# Designing a nanobody against ArsD

The target is ArsD, the arsenical resistance operon trans-acting repressor from Syntrophothermus.

Target sequence, possibly a single domain: MADEKVLVEVFDGKAVAIGCGCSAPCGSDEGCGADISWKEATEKLACDLSRTYGEKVEVKYVDTREKGIKAYPMIQRLAEVGYPFPIISIGGKPRLAGAIDVEQIQSMLDEVLSA

Starting nanobody, numbered sequentially along the chain: EVQLLESGGGLVQAGDSLRLSCAASGRTSSIYAMGWFRQAPGKEREFVAAIRLRSGSTYYADSVKGRFTISRDNAKNTVYLQMNSLKPEDTAIYYCAAAEFLSDNLGHLDVVADYWGQGTQVTVSS

Here is the predicted structure of the unmutated complex.
């Protein structure tokens, strides 16, 4: 096993357009159907983790809308039961859903790397 | 590894209370959520309650809401299920579960649970 590099995968998926009869304007930050792409946030995460861990950690963005979520059965299962994107795996194991929390990810990485 | 040990089950009458405990041992610093599931004979295992260990946020199945309370004692690595106003339909083996997964959605803890206890029997007679 290549234990010199821990893989952090940030899975993005179909943003649920929240169907609503609300009066929110098109393009409103509070509006229904707001799409959030986690790609740019993942690039920022990669920079942040590189500063702390160097080459010990690799960050990969995975858009399940492009690759088909069936290639990632555990991620599919989490999404099907209602866990929100982004879903974050560390070392191939899902560990976090709903946000890119850099401090929390670092805490989890410290545990993995200390093992 | 983490080991989970349930205790506190028993035979009680309808209307009584019981408190279940689940003590976690081993490498517990990696556990972010714990919860309880139950399985009655001939039925599928169902979610009962869950708690995020660091925030204390809780989630309950509708069938137990208002009667059961999950709580934690982080110093003892233990979670509790206080079961009040017990009914015969609460009869089941109660299982403790723990997950190294962090999310606000605790209702499907079974999907992400890494560790399970052996279970403790709760029997509520009418």
């Amino acid at each position: 096993m290549a234990d010199e590099k821990v893989l952090v995968e940030v899975f993005d998926g179909k943003a649920v357009a929240i169907g609503c009869g609300c009066s929110a304007p098109c393009g409103s930050d509070e509006g229904c159907g707001a799409d959030i792409s986690w790609k740019e946030a993942t690039e920022k995460l990669a920079c942040d983790l590189s500063r702390t861990y160097g080459e010990k950690v690799e960050v990969k963005y995975v858009d399940t809308r492009e690759k088909g979520i069936k290639a990632y059965p555990m991620i599919q299962r989490l999404a099907e039961v209602g866990y929100p994107f982004p879903i974050i795996s560390i070392g191939g194991k899902p560990r976090l859903a709903g946000a890119i929390d850099v401090e929390q990810i670092q805490s989890m990485l410290d545990e993995v790397l200390s093992a | 590894e983490v080991q989970l040990l349930e205790s506190g089950g028993g035979l009680v009458q309808a209307g009584d209370s019981l408190r279940l405990s689940c003590a976690a041992s081993g490498r517990t610093s990696s556990i972010y959520a714990m919860g309880w599931f139950r399985q009655a004979p001939g039925k599928e295992r169902e979610f009962v309650a869950a708690i995020r260990l660091r925030s204390g946020s809780t989630y309950y199945a509708d069938s137990v809401k208002g009667r059961f309370t999950i709580s934690r004692d982080n110093a003892k690595n233990t979670v509790y299920l206080q079961m009040n106003s017990l009914k015969p339909e609460d009869t089941a083996i109660y299982y403790c579960a723990a997950a190294e997964f962090l999310s606000d959605n605790l209702g499907h803890l079974d999907v992400v649970a890494d560790y399970w206890g052996q279970g403790t029997q709760v029997t509520v007679s009418s």

Every structure and binding outcome here is a computed prediction rather than a measurement.

## CDR1 and the target's Val81–Tyr83 patch

We begin with Y32M/H108W. In CDR1, the binder's Tyr32 hydrogen-bonds to target Gln104 and touches target Met108. In CDR3, its His108 lies against target Val81 and Tyr83, hydrogen-bonding to both. Computed against the starting design, the outcome is strongly negative for binding. Met32 keeps only Met108, Trp108 finds no stable contact, and binder Asn105 loses its hydrogen bond to Tyr83. Tryptophan may be too bulky, but we cannot separate the two mutations.

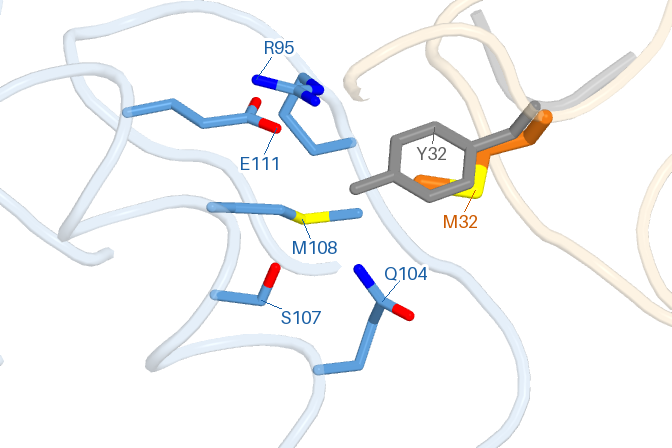
Y32M near target Arg95, Gln104 and Met108, with the old side chain gray, the new one orange and the target's residues blue. The close-ups each come from a single predicted structure, whose polar contacts are dashed; the text counts only contacts that most of the models share.

H108F changes that same histidine alone. In summary, it is a predicted setback. Phenylalanine still touches target Val81 and Tyr83, but cannot donate a hydrogen bond to the Val81 backbone, which probably explains the cost.

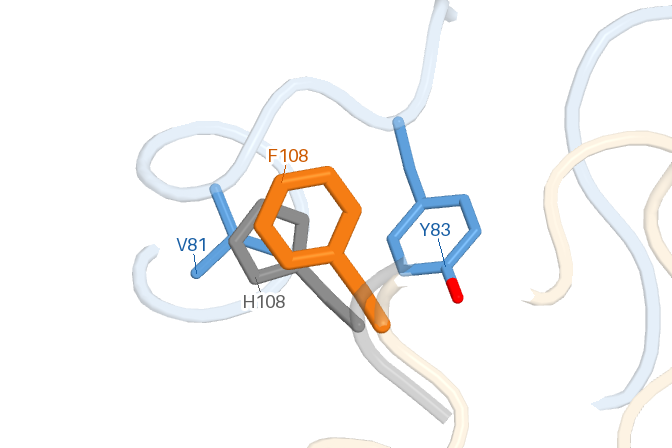
H108F beside target Val81 and Tyr83.

Next comes S29V/N105Y. The binder's Ser29 grazes target Glu111, while its Asn105 rests on target Tyr83 and hydrogen-bonds to it through the backbone. There is reason to expect that this pair makes binding stronger, and it becomes the current lead. Val29 still only grazes Glu111, but Tyr105 spreads across target Val81, Gly82 and Tyr83 and hydrogen-bonds to the Val81 backbone. That makes the tyrosine the likelier contributor, though it is not tested alone.

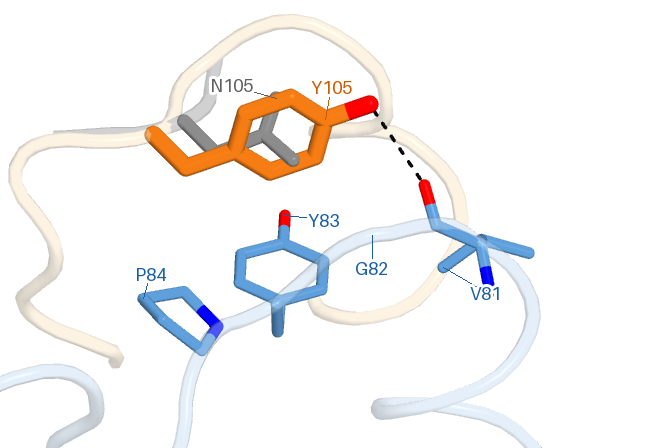
N105Y with target Val81, Gly82, Tyr83 and Pro84.

## The middle of CDR3

S103K replaces a small binder serine that sits against target Tyr83. Predicted binding is severely impaired. The nanobody can no longer be placed reliably on the target, perhaps because a long, charged side chain has no room here.

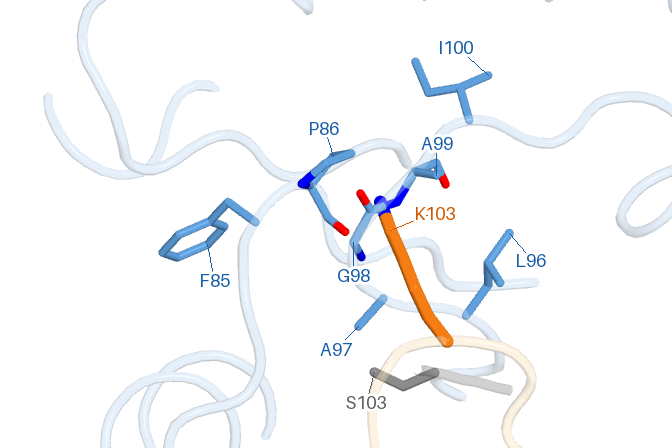
S103K laid onto the earlier design's pose, near target Phe85, Ala97 and Gly98.

S103F/L109I changes that serine again, along with binder Leu109, which only brushes target Tyr83. In the model, association seems to deteriorate sharply. Again no dependable pose emerges. Crowding at 103 would fit, although the isoleucine may contribute.

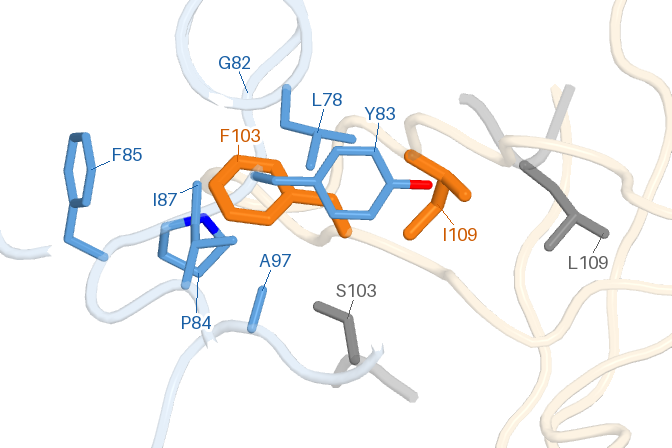
S103F/L109I laid onto the earlier design's pose, near target Tyr83, Pro84 and Ala97.

In Y32F/S103N, the serine on target Tyr83 changes together with binder Tyr32, which in the current lead touches only target Met108. The computed outcome is strongly negative for binding. Phe32 touches target Gln104 and Met108, and Asn103 stays on Tyr83. However, binder Leu102 loses a backbone hydrogen bond to target Ala97, and target Leu78 trades binder Phe101 for binder Val111. Even modest growth at 103 may shift the loop, though Y32F could share the blame.

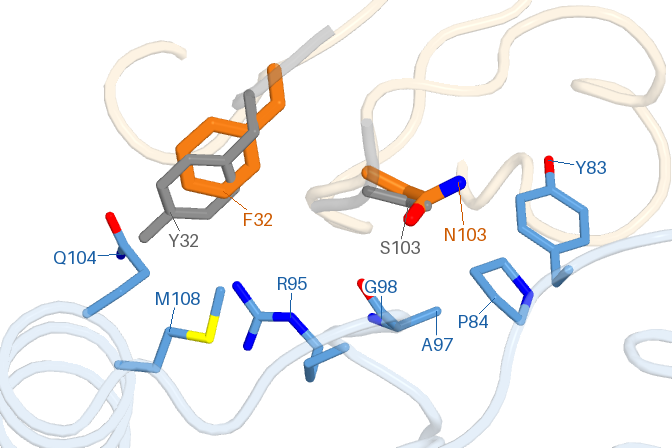
Y32F/S103N with target Tyr83, Ala97, Gln104 and Met108.

Y105G/L109K removes the binder ring covering target Val81 to Tyr83 and puts a charge where Leu109 brushes Tyr83. The prediction amounts to a major setback. The binding pose becomes uncertain. Glycine offers no side chain and may loosen the loop, but the lysine's effect is unresolved.

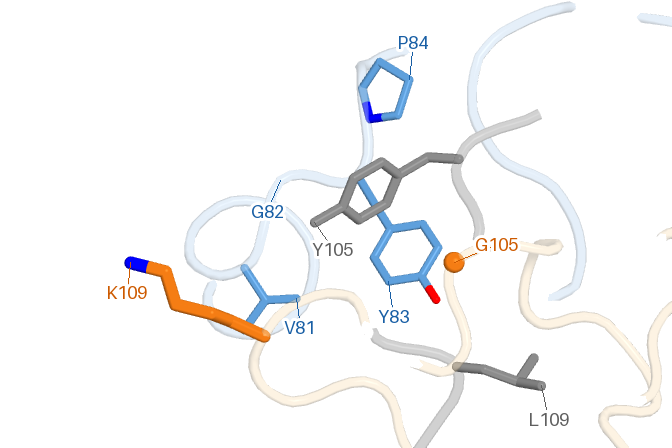
Y105G/L109K laid onto the earlier design's pose, beside target Val81 to Pro84.

Now consider R54H/F101G. The binder's Arg54, in CDR2, skims target Gln104 and Ser107, while its Phe101 nestles among target Leu78, Tyr83 and the stretch from Pro94 to Ala97. We have reason to expect much weaker binding. The model finds no convincing placement, most plausibly because glycine leaves that largely hydrophobic pocket empty, though the histidine is not tested separately.

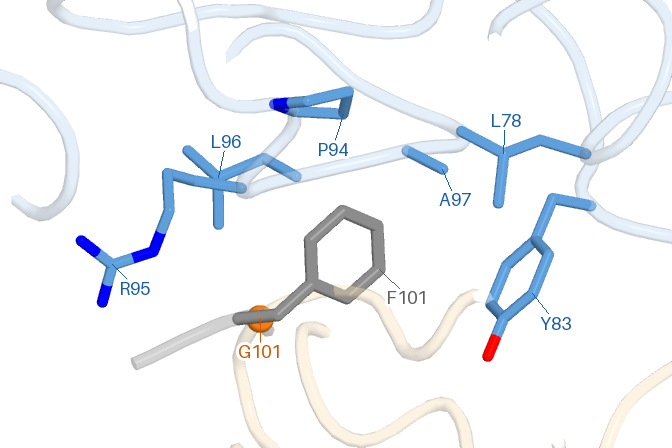
F101G among target Leu78, Tyr83 and Pro94 to Ala97.

## The target's Arg95 strand and its surroundings

L102M/L109M swaps two binder leucines. Leu102 pairs its backbone with target Arg95 and Ala97 and leans on target Leu96 and Gln104, while Leu109 brushes target Tyr83. Predicted binding is preserved, and the current lead stays. The methionines reproduce those contacts, as their similar size and hydrophobicity would suggest. A backbone hydrogen bond to Tyr83 passes from binder His108 to binder Gly107.

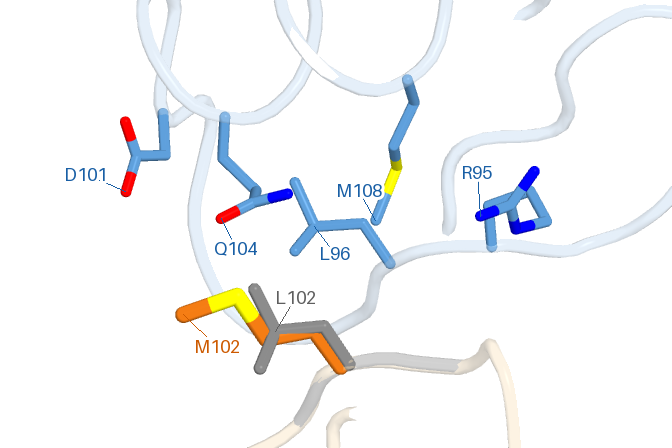
L102M near target Arg95, Leu96 and Gln104.

Y32N takes away the binder ring that touches target Met108. The modelled association seems to hold, and we keep the current lead. Asn32 has no lasting contact, and binder Glu100 moves its salt bridge from target Lys93 to target Arg95, giving up its backbone hydrogen bond there. The ring at 32 appears dispensable, which points suspicion toward the partners of the earlier Tyr32 mutations.

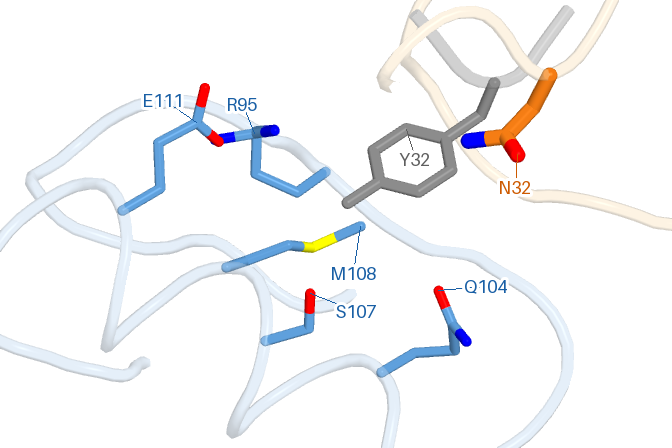
Y32N near target Arg95, Gln104 and Met108.

Y105L/D114E alters the binder tyrosine on target Val81 to Tyr83 and the binder aspartate that forms a salt bridge with target Lys93. The computed result is negative for binding. Glu114 keeps the bridge. Leu105 touches Gly82 and Tyr83, with a backbone hydrogen bond to the latter, but loses Val81 entirely. That loss is the more visible explanation, though the longer acid may also matter.

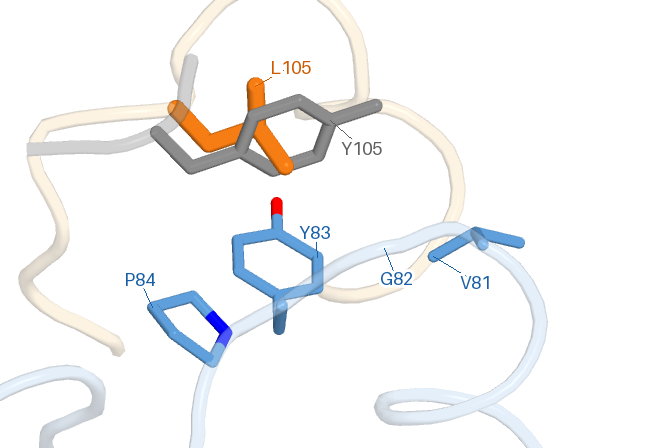
Y105L with target Val81 to Pro84.

V112L enlarges a binder valine resting on target Tyr83. In short, we have a predicted setback. Leucine additionally reaches target Leu78, and the backbone hydrogen bond to Tyr83 again passes from binder His108 to Gly107. That same exchange accompanied a neutral design, so the contacts do not explain this result.

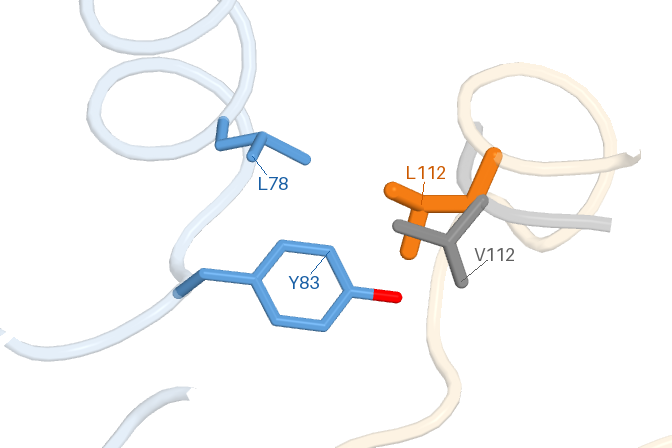
V112L beside target Leu78 and Tyr83.

L102S shrinks the binder leucine that leans on target Leu96 and Gln104. There is reason to expect stronger binding, and this design becomes the current lead. Serine keeps the backbone pairing with target Arg95 and Ala97 and adds a hydrogen bond to Gln104. Next door, binder Ser103 gains one to the Ala97 backbone. A small polar side chain probably lets the loop settle against the strand.

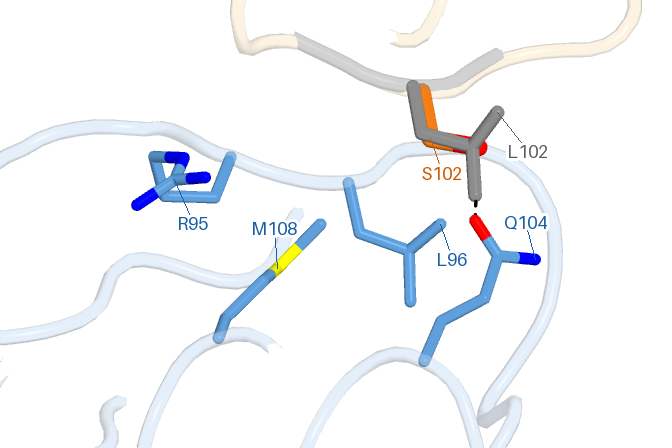
L102S near target Arg95, Leu96, Gln104 and Met108.

S102Y puts a large ring in place of that serine and its hydrogen bond to target Gln104. Binding is predicted to be impaired. The backbone pairing survives, tyrosine touches target Leu96 and Gln104, and binder Tyr32 and Arg54 now hydrogen-bond to Gln104. These gains apparently do not make up for the serine's compact, polar fit.

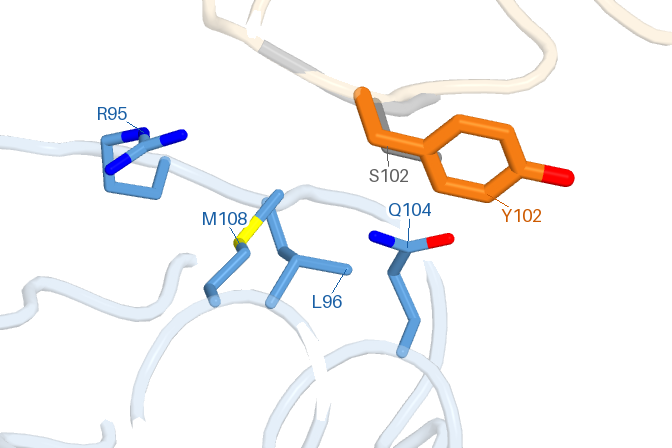
S102Y near target Arg95, Leu96, Gln104 and Met108.

## Around target Gln104, Lys93 and Tyr83

R54K/Y105R changes binder Arg54, which skims target Gln104, and binder Tyr105, which covers target Val81 to Tyr83. With this pair, the modelled association seems to deteriorate. Lys54 makes no persistent contact. Arg105 shifts toward target Pro84 and hydrogen-bonds to the Gly82 backbone, leaving Val81, while binder Ser103 loses target Ala97. As with leucine at 105, giving up Val81 may be part of the cost.

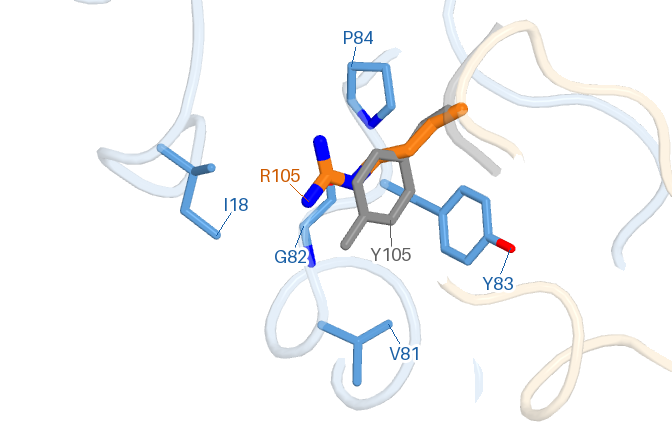
Y105R with target Ile18 and Val81 to Pro84.

S102Y/D114N replaces the binder serine bonded to target Gln104 and the binder aspartate paired with target Lys93. Computed against the current lead, it is strongly negative for binding. Tyr102 keeps the backbone pairing and touches target Leu96, but neutral Asn114 hardly reaches Lys93. Since S102Y alone costs less, the broken salt bridge probably adds to the damage.

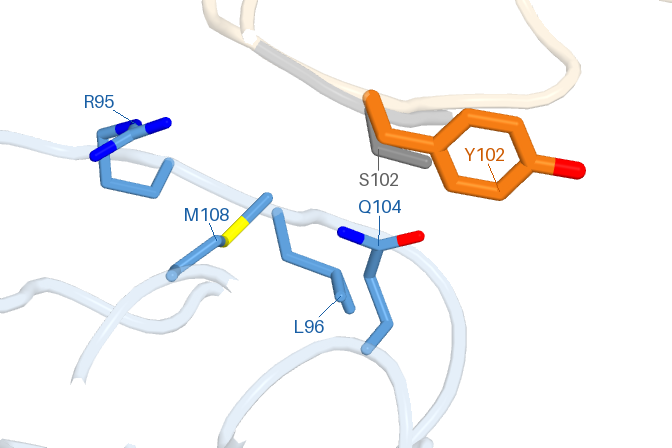
S102Y near target Arg95, Leu96, Gln104 and Met108.

A33T/F101L changes binder Ala33, which has no regular target contact, and binder Phe101, in the pocket formed by target Leu78, Tyr83 and Pro94 to Ala97. The summary is a predicted improvement, and this becomes the current lead. Thr33 also stays off the target. Leu101 gives up Leu78 and Ala97 but keeps the rest, while binder Ser30 and Glu100 gain contacts with target Arg95. Leucine may allow a closer seat, or threonine may act indirectly; neither is tested alone.

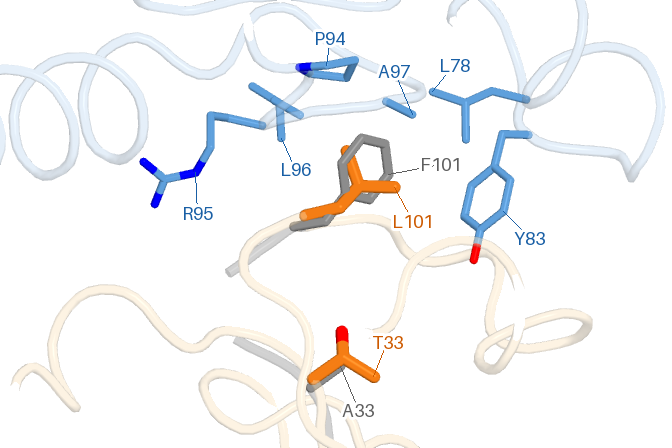
F101L/A33T with target Leu78, Tyr83 and Pro94 to Ala97.

Y105R, by itself, replaces the binder tyrosine that now spans target Val81 to Pro84. We can expect much weaker binding. Arginine retains only contact with Tyr83 and a hydrogen bond to the Gly82 backbone. A flexible, charged chain appears a poor substitute for a flat ring that covers this patch and bonds to Val81.

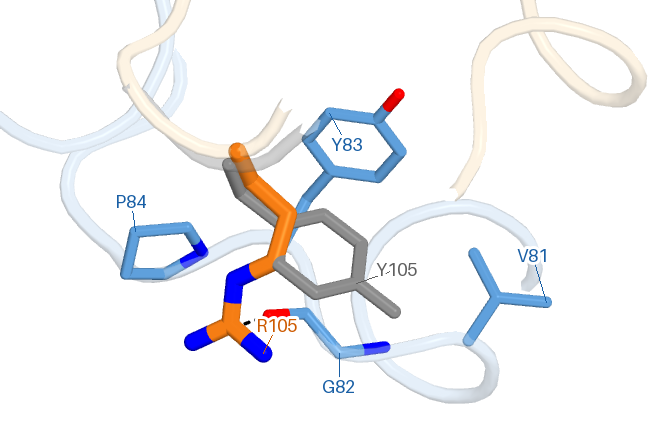
Y105R beside target Val81, Gly82, Tyr83 and Pro84.

## The whole interface

The best design carries S29V/A33T/F101L/L102S/N105Y. Its interface is modelled with confidence, and it is predicted to bind far better than the starting nanobody.

Final sequence: EVQLLESGGGLVQAGDSLRLSCAASGRTVSIYTMGWFRQAPGKEREFVAAIRLRSGSTYYADSVKGRFTISRDNAKNTVYLQMNSLKPEDTAIYYCAAAELSSDYLGHLDVVADYWGQGTQVTVSS

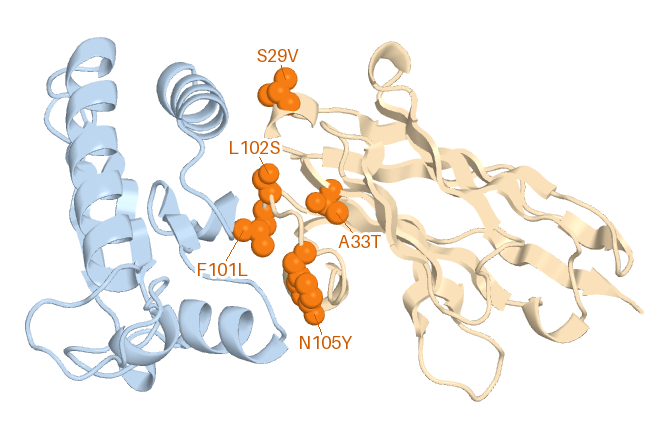
The final complex, with the target pale blue, the binder pale orange and the side chains that differ from the start as orange spheres.

So what does ArsD want from a binder? The predictions favor a CDR3 that pairs its backbone with the target's Arg95–Ala97 strand while wrapping around target Tyr83. Along the strand, they favor a hydrophobic side chain at binder position 101, where leucine suffices, followed by serines at 102 and 103 that hydrogen-bond to target Gln104 and Ala97.

Over the target's Val81–Pro84 patch, they favor binder Tyr105, supported by His108 and Val112. The binder's acidic residues at 100 and 114 complement target Lys93, while its Tyr32 appears to matter less.

The predictions argue against enlarging binder positions 103 or 112, placing tyrosine at 102 or phenylalanine at 108, and giving up the ring at 105. Emptying the pocket at 101 and removing the charge at 114 also look costly, although both are seen only alongside other mutations.